Target, an Imm8 family immunity protein from Moraxella: MKAQLKAIIVEEISEALSELHPKPLGEFALDLRLVIGVDGKIGGDDFYLTICTPAYLSQLADECYDVMGCSYLIVNHFDYNKIKQIIERYICYATGDSWYQLAMQIGTFARWEFDNYFENN

Starting design, a 90-residue minibinder: SSSNRILERTLVQLKDGSNIILIKLVGDVDEDLEEVLKEEGEDGWKVVKEKKRGGKNVTVLKLVTDEDDDEELEEIAEEAVEVLEKLLSR

Here is the predicted structure of the unmutated complex.
Amino acid sequence: MKAQLKAIIVEEISEALSELHPKPLGEFALDLRLVIGVDGKIGGDDFYLTICTPAYLSQLADECYDVMGCSYLIVNHFDYNKIKQIIERYICYATGDSWYQLAMQIGTFARWEFDNYFENN
Amino acid sequence: SSSNRILERTLVQLKDGSNIILIKLVGDVDEDLEEVLKEEGEDGWKVVKEKKRGGKNVTVLKLVTDEDDDEELEEIAEEAVEVLEKLLSR
């Protein structure tokens, strides 16, 4: 069973990441909603990832003291094709016999929408 | 205190030629940010997201504009930042 990226939505503007043109110039931070599902099947689950330049995390750490966790992709400048390729590469590393196994592996770099549900079981 | 509470400014251009300014700030604000910015700066700022980071609120403001000059976009963003910094320093 293989995972497939279905969509990348920029949450702040409700647009596909591919619609940014020519690009963010300079410093940026964008919250992404990734739709990821089983390869060859329609639909998927939501996974959340912030793409940003390093200054965003520096500012966040200054204001909040700490930044604990995953789900950041850090780049020096915006490049849609490279960002998409990096995300797809990490998704392709997931292997398993069920969607749950794939989603848990993807969850190590992008927050799965159902992650907190499993802590209560 | 003169602590800086603005986390990031992002300037985005869409394929249709629309320009979008995003401002991310941290802090608890009782006032209507959209109304304050309308009075002191550009009309059309919207709060599009609020979230928690490290126990503090992070708010995302968005302005959609037809202005396409990078220098003018930077000035619009800076004007909004100045208004927000005054409000957050209270």

The site on the target included a strand around His21, the nonpolar residues Ile13 and Leu20, an acidic group made up of Glu12, Glu15, Glu19 and Asp31, and a helix carrying Tyr56, Gln59, Leu60 and Glu63. The starting binder laid its first strand across this site, pairing its backbone with the target's at His21. All structures and binding outcomes described here were predicted by computer, and none was measured in an experiment.

The first trial combined E8R and V12Q in the binder's first strand. Glu8 had rested against the target's Glu27, Phe28, Ala29 and Tyr56 and hydrogen-bonded to the Phe28 backbone, while Val12 had touched Leu20. Predicted affinity decreased, and the parent sequence, meaning the best design so far, was kept. Arg8 formed a salt bridge with Glu27 and a hydrogen bond with Gln59 but left Phe28 and Ala29, and Gln12 lay against Leu20 and Pro22. Placing a polar amide on that nonpolar surface may have been costly, though either change could have been responsible.

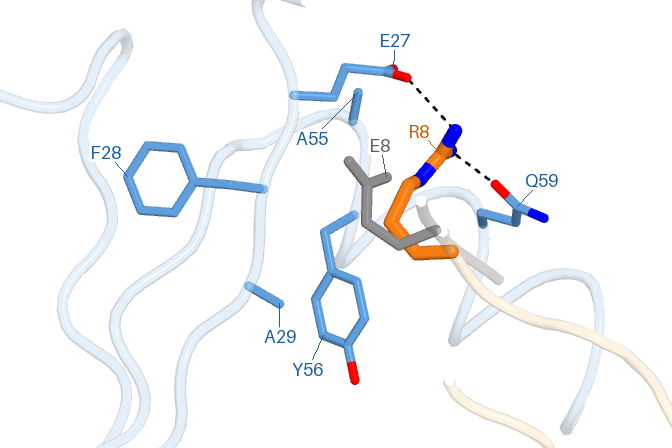
E8R, with the old side chain in gray, the new one in orange, and target residues including Glu27, Phe28, Tyr56 and Gln59 in blue. Throughout, dashed lines are the polar contacts of just the one model drawn; the text follows the consensus of the predictions, so the two can differ.

Next came G54F, in a binder loop where the glycine had only grazed the target's Cys64. Predicted binding was essentially unchanged. The phenylalanine merely brushed Cys64 and Asp66, so the ring apparently found no surface to bury itself against.

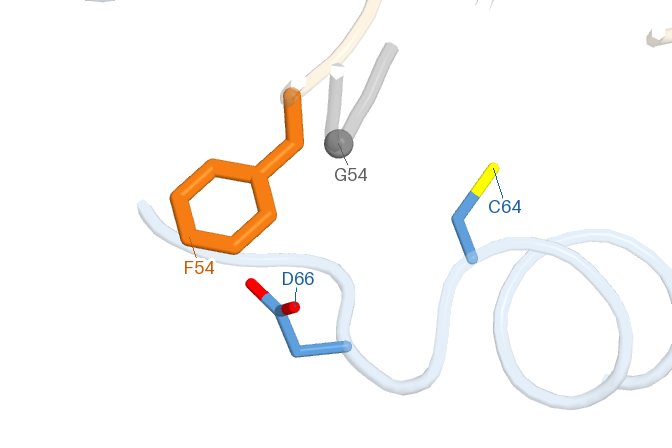
G54F beside the target's Cys64 and Asp66.

L14F altered the loop after the first strand, where Leu14 had contacted the target's Glu15 and Leu20. Predicted affinity was lower. The ring kept those neighbors and added Ile13 and Glu19, but the binder's Glu8 lost its hydrogen bond to Phe28 and Gln13 lost its packing on His21. A bulky ring may have suited this acidic spot poorly and shifted the strand.

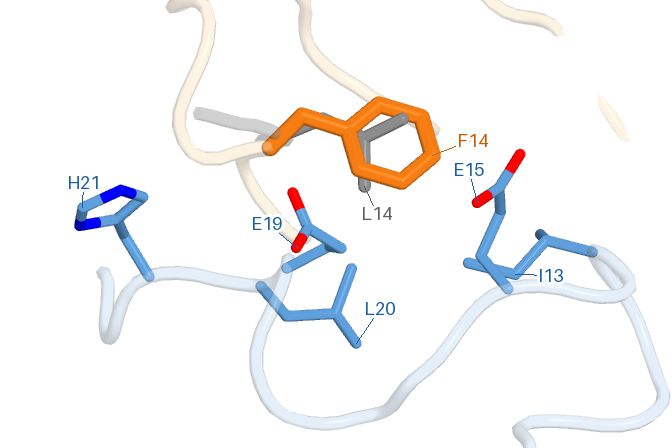
L14F among the target's Ile13, Glu15, Glu19 and Leu20.

Another trial paired E8R with Q13A. Glu8 had sat by the target's Phe28 and its neighbors, and Gln13 had both packed against His21 and hydrogen-bonded to it through the backbone. Predicted binding was reduced. Ala13 kept the backbone bond, and Arg8 now formed a salt bridge with Glu63, while the binder's Leu7 came away from Tyr56, Leu60 and Glu63. The long arginine may have crowded its neighbor off the helix, but its effect could not be separated from the alanine's.

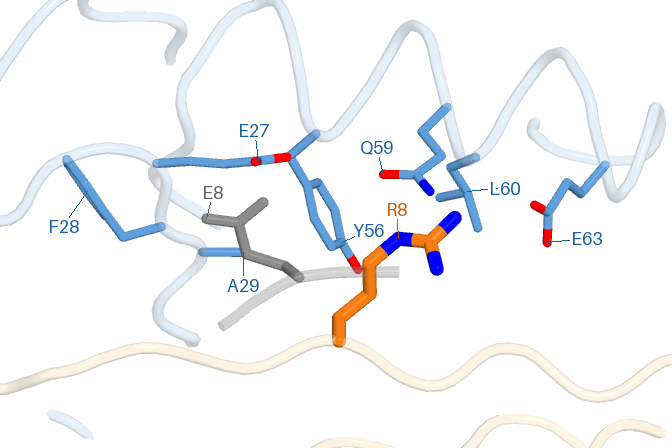
E8R near the target's Phe28, Tyr56, Gln59 and Glu63.

K49D reversed a charge in the binder's third strand, where Lys49 had formed a salt bridge with the target's Asp31. Predicted affinity stayed about the same, even though Asp49 now placed a negative charge near Asp31. The bridge was probably worth little, as is common where water can screen the charges.

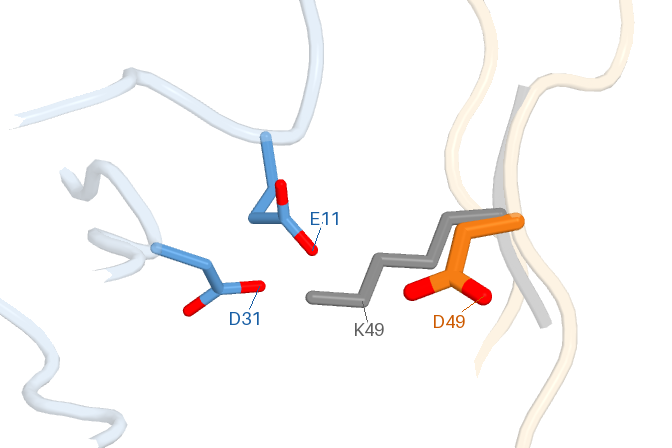
K49D with the target's Glu11 and Asp31.

Q13N shortened the binder side chain that had lain against the target's His21 by one carbon. This gave a lower predicted affinity. The backbone hydrogen bond survived, but the packing on His21 disappeared, and the binder's Glu8 and Thr10 lost contacts with Phe28. Asparagine is less suited to strands than glutamine, which may have loosened this whole segment.

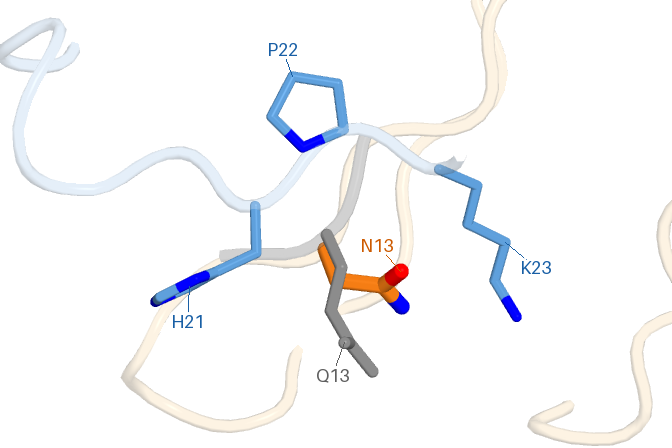
Q13N alongside the target's His21, Pro22 and Lys23.

Q13R was then tried with K62H. Gln13 had packed on the target's His21, whereas Lys62, in the fourth strand, had scarcely reached Glu12 and Ile13. Predicted affinity fell. Arg13 retained only the backbone bond, and His62 remained as peripheral as the lysine. Lost packing on His21 was a plausible cause, although neither change was tested alone.

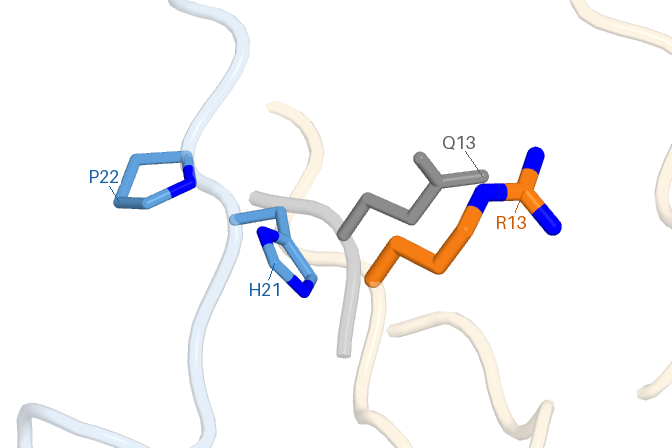
Q13R next to the target's His21 and Pro22.

L7I replaced the first-strand leucine that had spread across Tyr56, Gln59, Leu60 and Glu63 on the target's helix. There was no appreciable change in predicted binding. Ile7 packed only against Tyr56, suggesting that a hydrophobic side chain of this size could serve without reproducing all of the leucine's contacts.

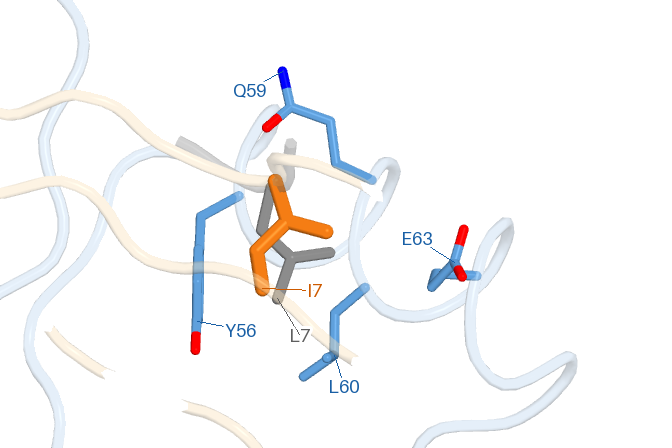
L7I facing the target's Tyr56, Gln59, Leu60 and Glu63.

The following trial made L22N and V48T together. Leu22, in the binder's second strand, had rested on the target's Glu12 and Ile13, and Val48, in the third, on Glu12. Predicted binding was sharply reduced. The variant could not be placed reliably on the target, so its contacts were unknown. Both changes made nonpolar side chains polar, which could have weakened the cover over Ile13 or the binder's own sheet.

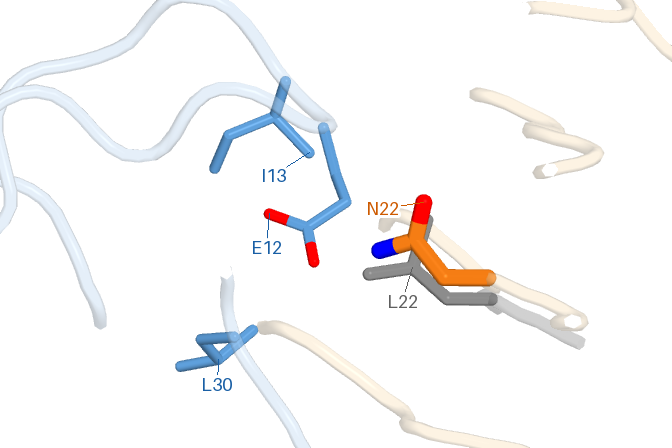
L22N with the target's Glu12, Ile13 and Leu30.

L14H and L22I were also combined. Leu14 had touched the target's Glu15 and Leu20, and Leu22 had covered Glu12 and Ile13. Predicted affinity was lower than for the parent sequence. His14 kept the leucine's neighbors, but Ile22 made only glancing contact, and the first strand lost contacts with Phe28 and Glu63. A new salt bridge from the binder's Lys15 to Glu19 did not make up the difference. Either the ring at position 14 or the altered branching at 22 might have spoiled the fit.

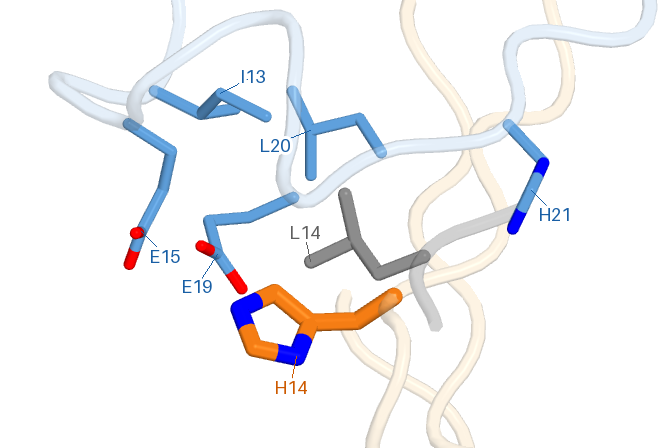
L14H near the target's Glu15, Glu19, Leu20 and His21.

R5Q came together with E8S. Arg5, in the loop before the first strand, had hardly touched the target's Glu63, while Glu8 had contacted Glu27, Phe28, Ala29 and Tyr56. Predicted affinity increased, and this variant became the parent sequence. Gln5 settled against Glu63, and Ser8 only skimmed Ala29 and Tyr56. A small neutral residue at position 8 may have relieved both crowding and repulsion from Glu27, which would fit the earlier results with the long arginine. The glutamine, however, could equally have supplied the gain.

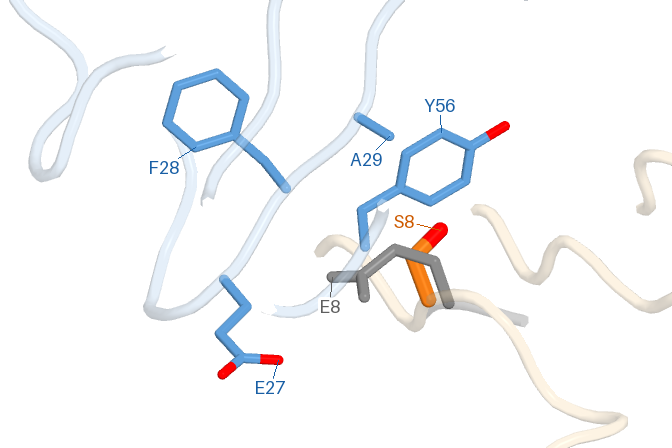
E8S with the target's Glu27, Phe28, Ala29 and Tyr56.

On this background, L14R replaced the binder leucine lying against the target's Glu15 and Leu20. Predicted binding was improved, and the change was carried forward. Arg14 formed a salt bridge with Glu15. A flexible, positively charged side chain seemed to suit this acidic spot better than leucine, phenylalanine or the mostly neutral histidine.

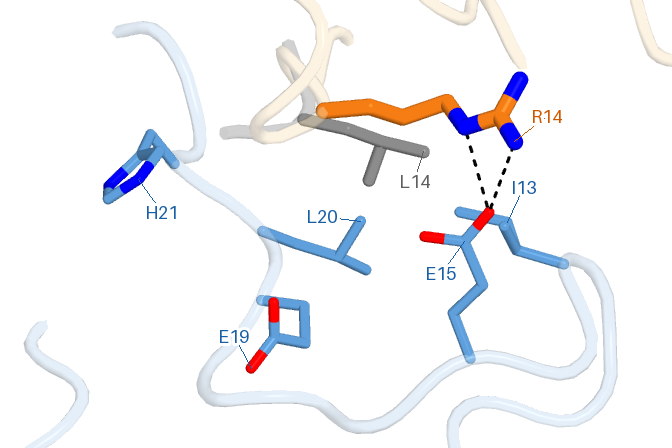
L14R among the target's Ile13, Glu15, Glu19 and Leu20.

Q13Y and E50K followed. In the current parent sequence, Gln13 had held only its backbone bond to the target's His21, and Glu50, in the third strand, had made no lasting contact with the target. Predicted affinity was higher, so both changes joined the parent sequence. Tyr13 kept the backbone bond and packed against Lys23, and the binder's Ser8 settled onto Tyr56. Tyrosine favors strands and offers a broad face for a lysine to lie on, a combination that alanine, asparagine and arginine lack. Lys50 stayed clear of the target but might still have helped by making the binder less negative.

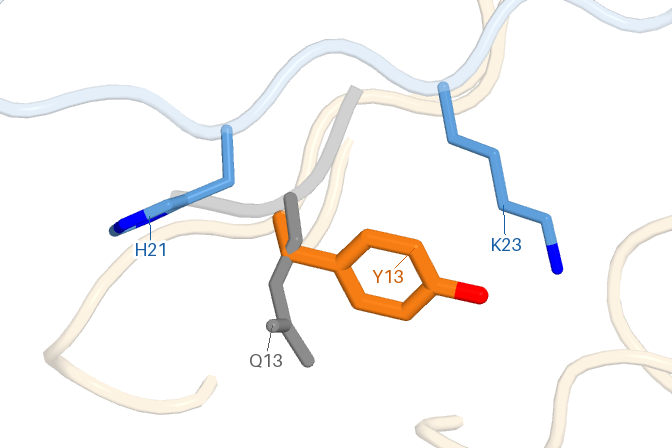
Q13Y beside the target's His21 and Lys23.

K49E again put an acid in place of the binder lysine that had bridged to the target's Asp31. Predicted binding held roughly level, and the parent sequence was retained. Glu49 sat near the like charges of Glu12 and Asp31 with no evident penalty, reinforcing the inference that charge mattered little at this position.

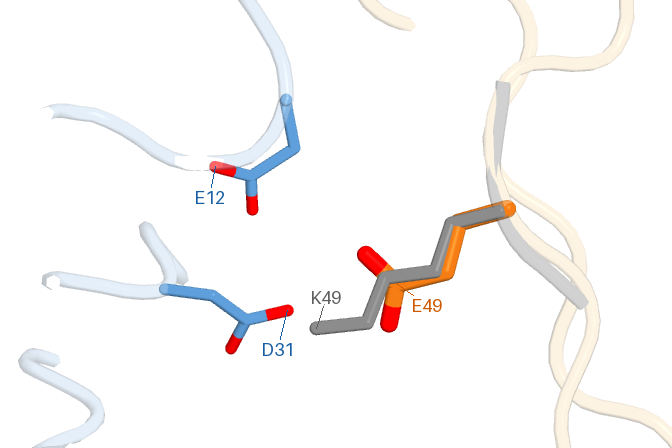
K49E with the target's Glu12 and Asp31.

E74D shortened a residue in the binder's second helix that had leaned on the target's Leu25. Predicted affinity hardly moved, and the change was not adopted. Asp74 only just reached Leu25, so the glutamate's contact had probably contributed little.

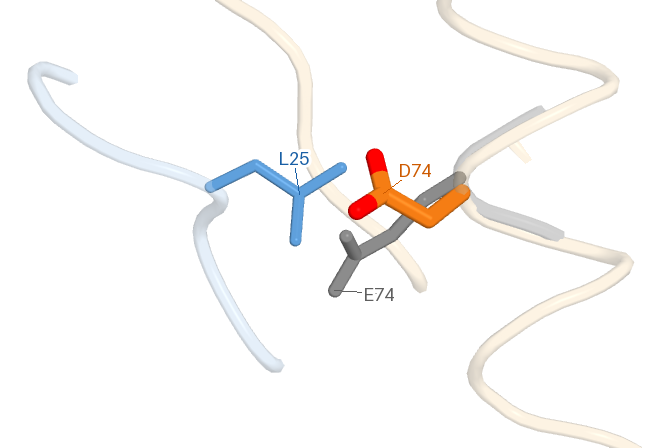
E74D and the target's Leu25.

L7A was paired with V58I. Leu7 had packed against the target's Tyr56, Gln59 and Leu60, while Val58, in the fourth strand, had lightly touched Tyr56 and Leu60. Predicted affinity decreased. Ala7 reached only Tyr56 and Ile58 moved onto Leu60, while the binder's Arg53 left Leu60 and Lys56 lost its hydrogen bond to the Glu63 backbone. Since isoleucine at position 7 had been tolerated with similarly narrow contact, the smaller volume of alanine was one possible cause, and crowding by Ile58 another.

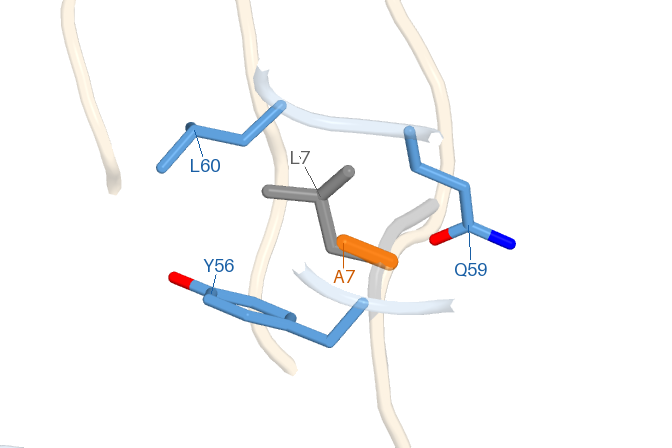
L7A facing the target's Tyr56, Gln59 and Leu60.

L7T changed the same binder leucine, which had rested on the target's Tyr56, Gln59 and Leu60. Predicted affinity was far lower. No dependable binding arrangement emerged, leaving no new contacts to examine. Threonine branches like the tolerated isoleucine but is smaller and carries a hydroxyl, so the likely problem was lost hydrophobic bulk and a polar group facing a largely nonpolar patch.

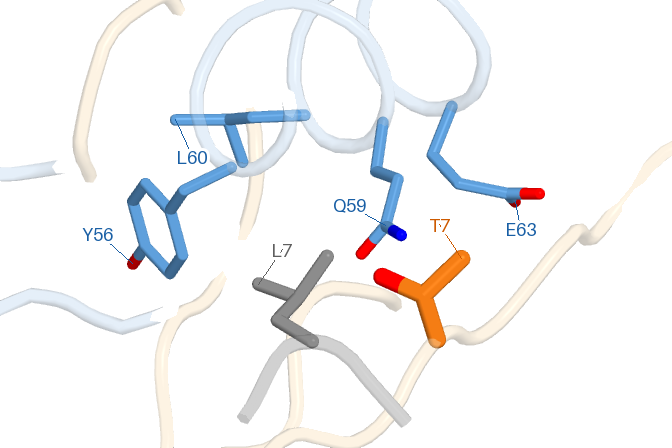
L7T, laid onto the parent sequence's pose, with the target's Tyr56, Gln59, Leu60 and Glu63.

The best design overall carried R5Q, E8S, Q13Y, L14R and E50K. Its predicted affinity was much higher than that of the starting design, and its interface was modelled with confidence.

Final design: SSSNQILSRTLVYRKDGSNIILIKLVGDVDEDLEEVLKEEGEDGWKVVKKKKRGGKNVTVLKLVTDEDDDEELEEIAEEAVEVLEKLLSR

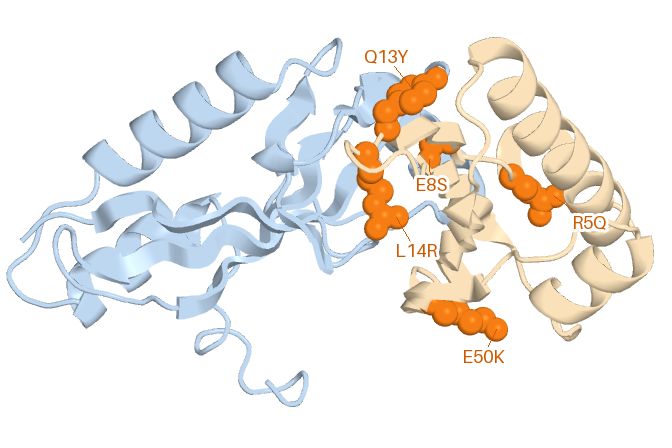
The final complex, with the target in pale blue, the binder in pale orange and the side chains that differ from the start as orange spheres.

Against this target, the predictions favored a binder whose first strand paired with the target's backbone, in the final design through Arg9, Leu11 and Tyr13 to the target's Leu25, Lys23 and His21. The clearest side-chain preferences were for leucine or isoleucine at binder position 7, against the Tyr56 helix, and for arginine at 14, opposite Glu15. Changes made only in pairs gave more tentative support to glutamine at 5, a small neutral residue at 8, tyrosine at 13, and keeping the nonpolar Val12, Leu22 and Val48 over the target's Leu20, Ile13 and Glu12.

The predictions argued against threonine at binder position 7, asparagine at 13 and phenylalanine at 14, and less firmly against alanine at 7, arginine at 8, histidine at 14 and replacing Leu22. Positions 49, 54 and 74 were indifferent to the changes tried. An extra contact or salt bridge did not by itself raise predicted affinity, which appeared to depend more on side chains that suited their local surface while leaving the first strand well seated.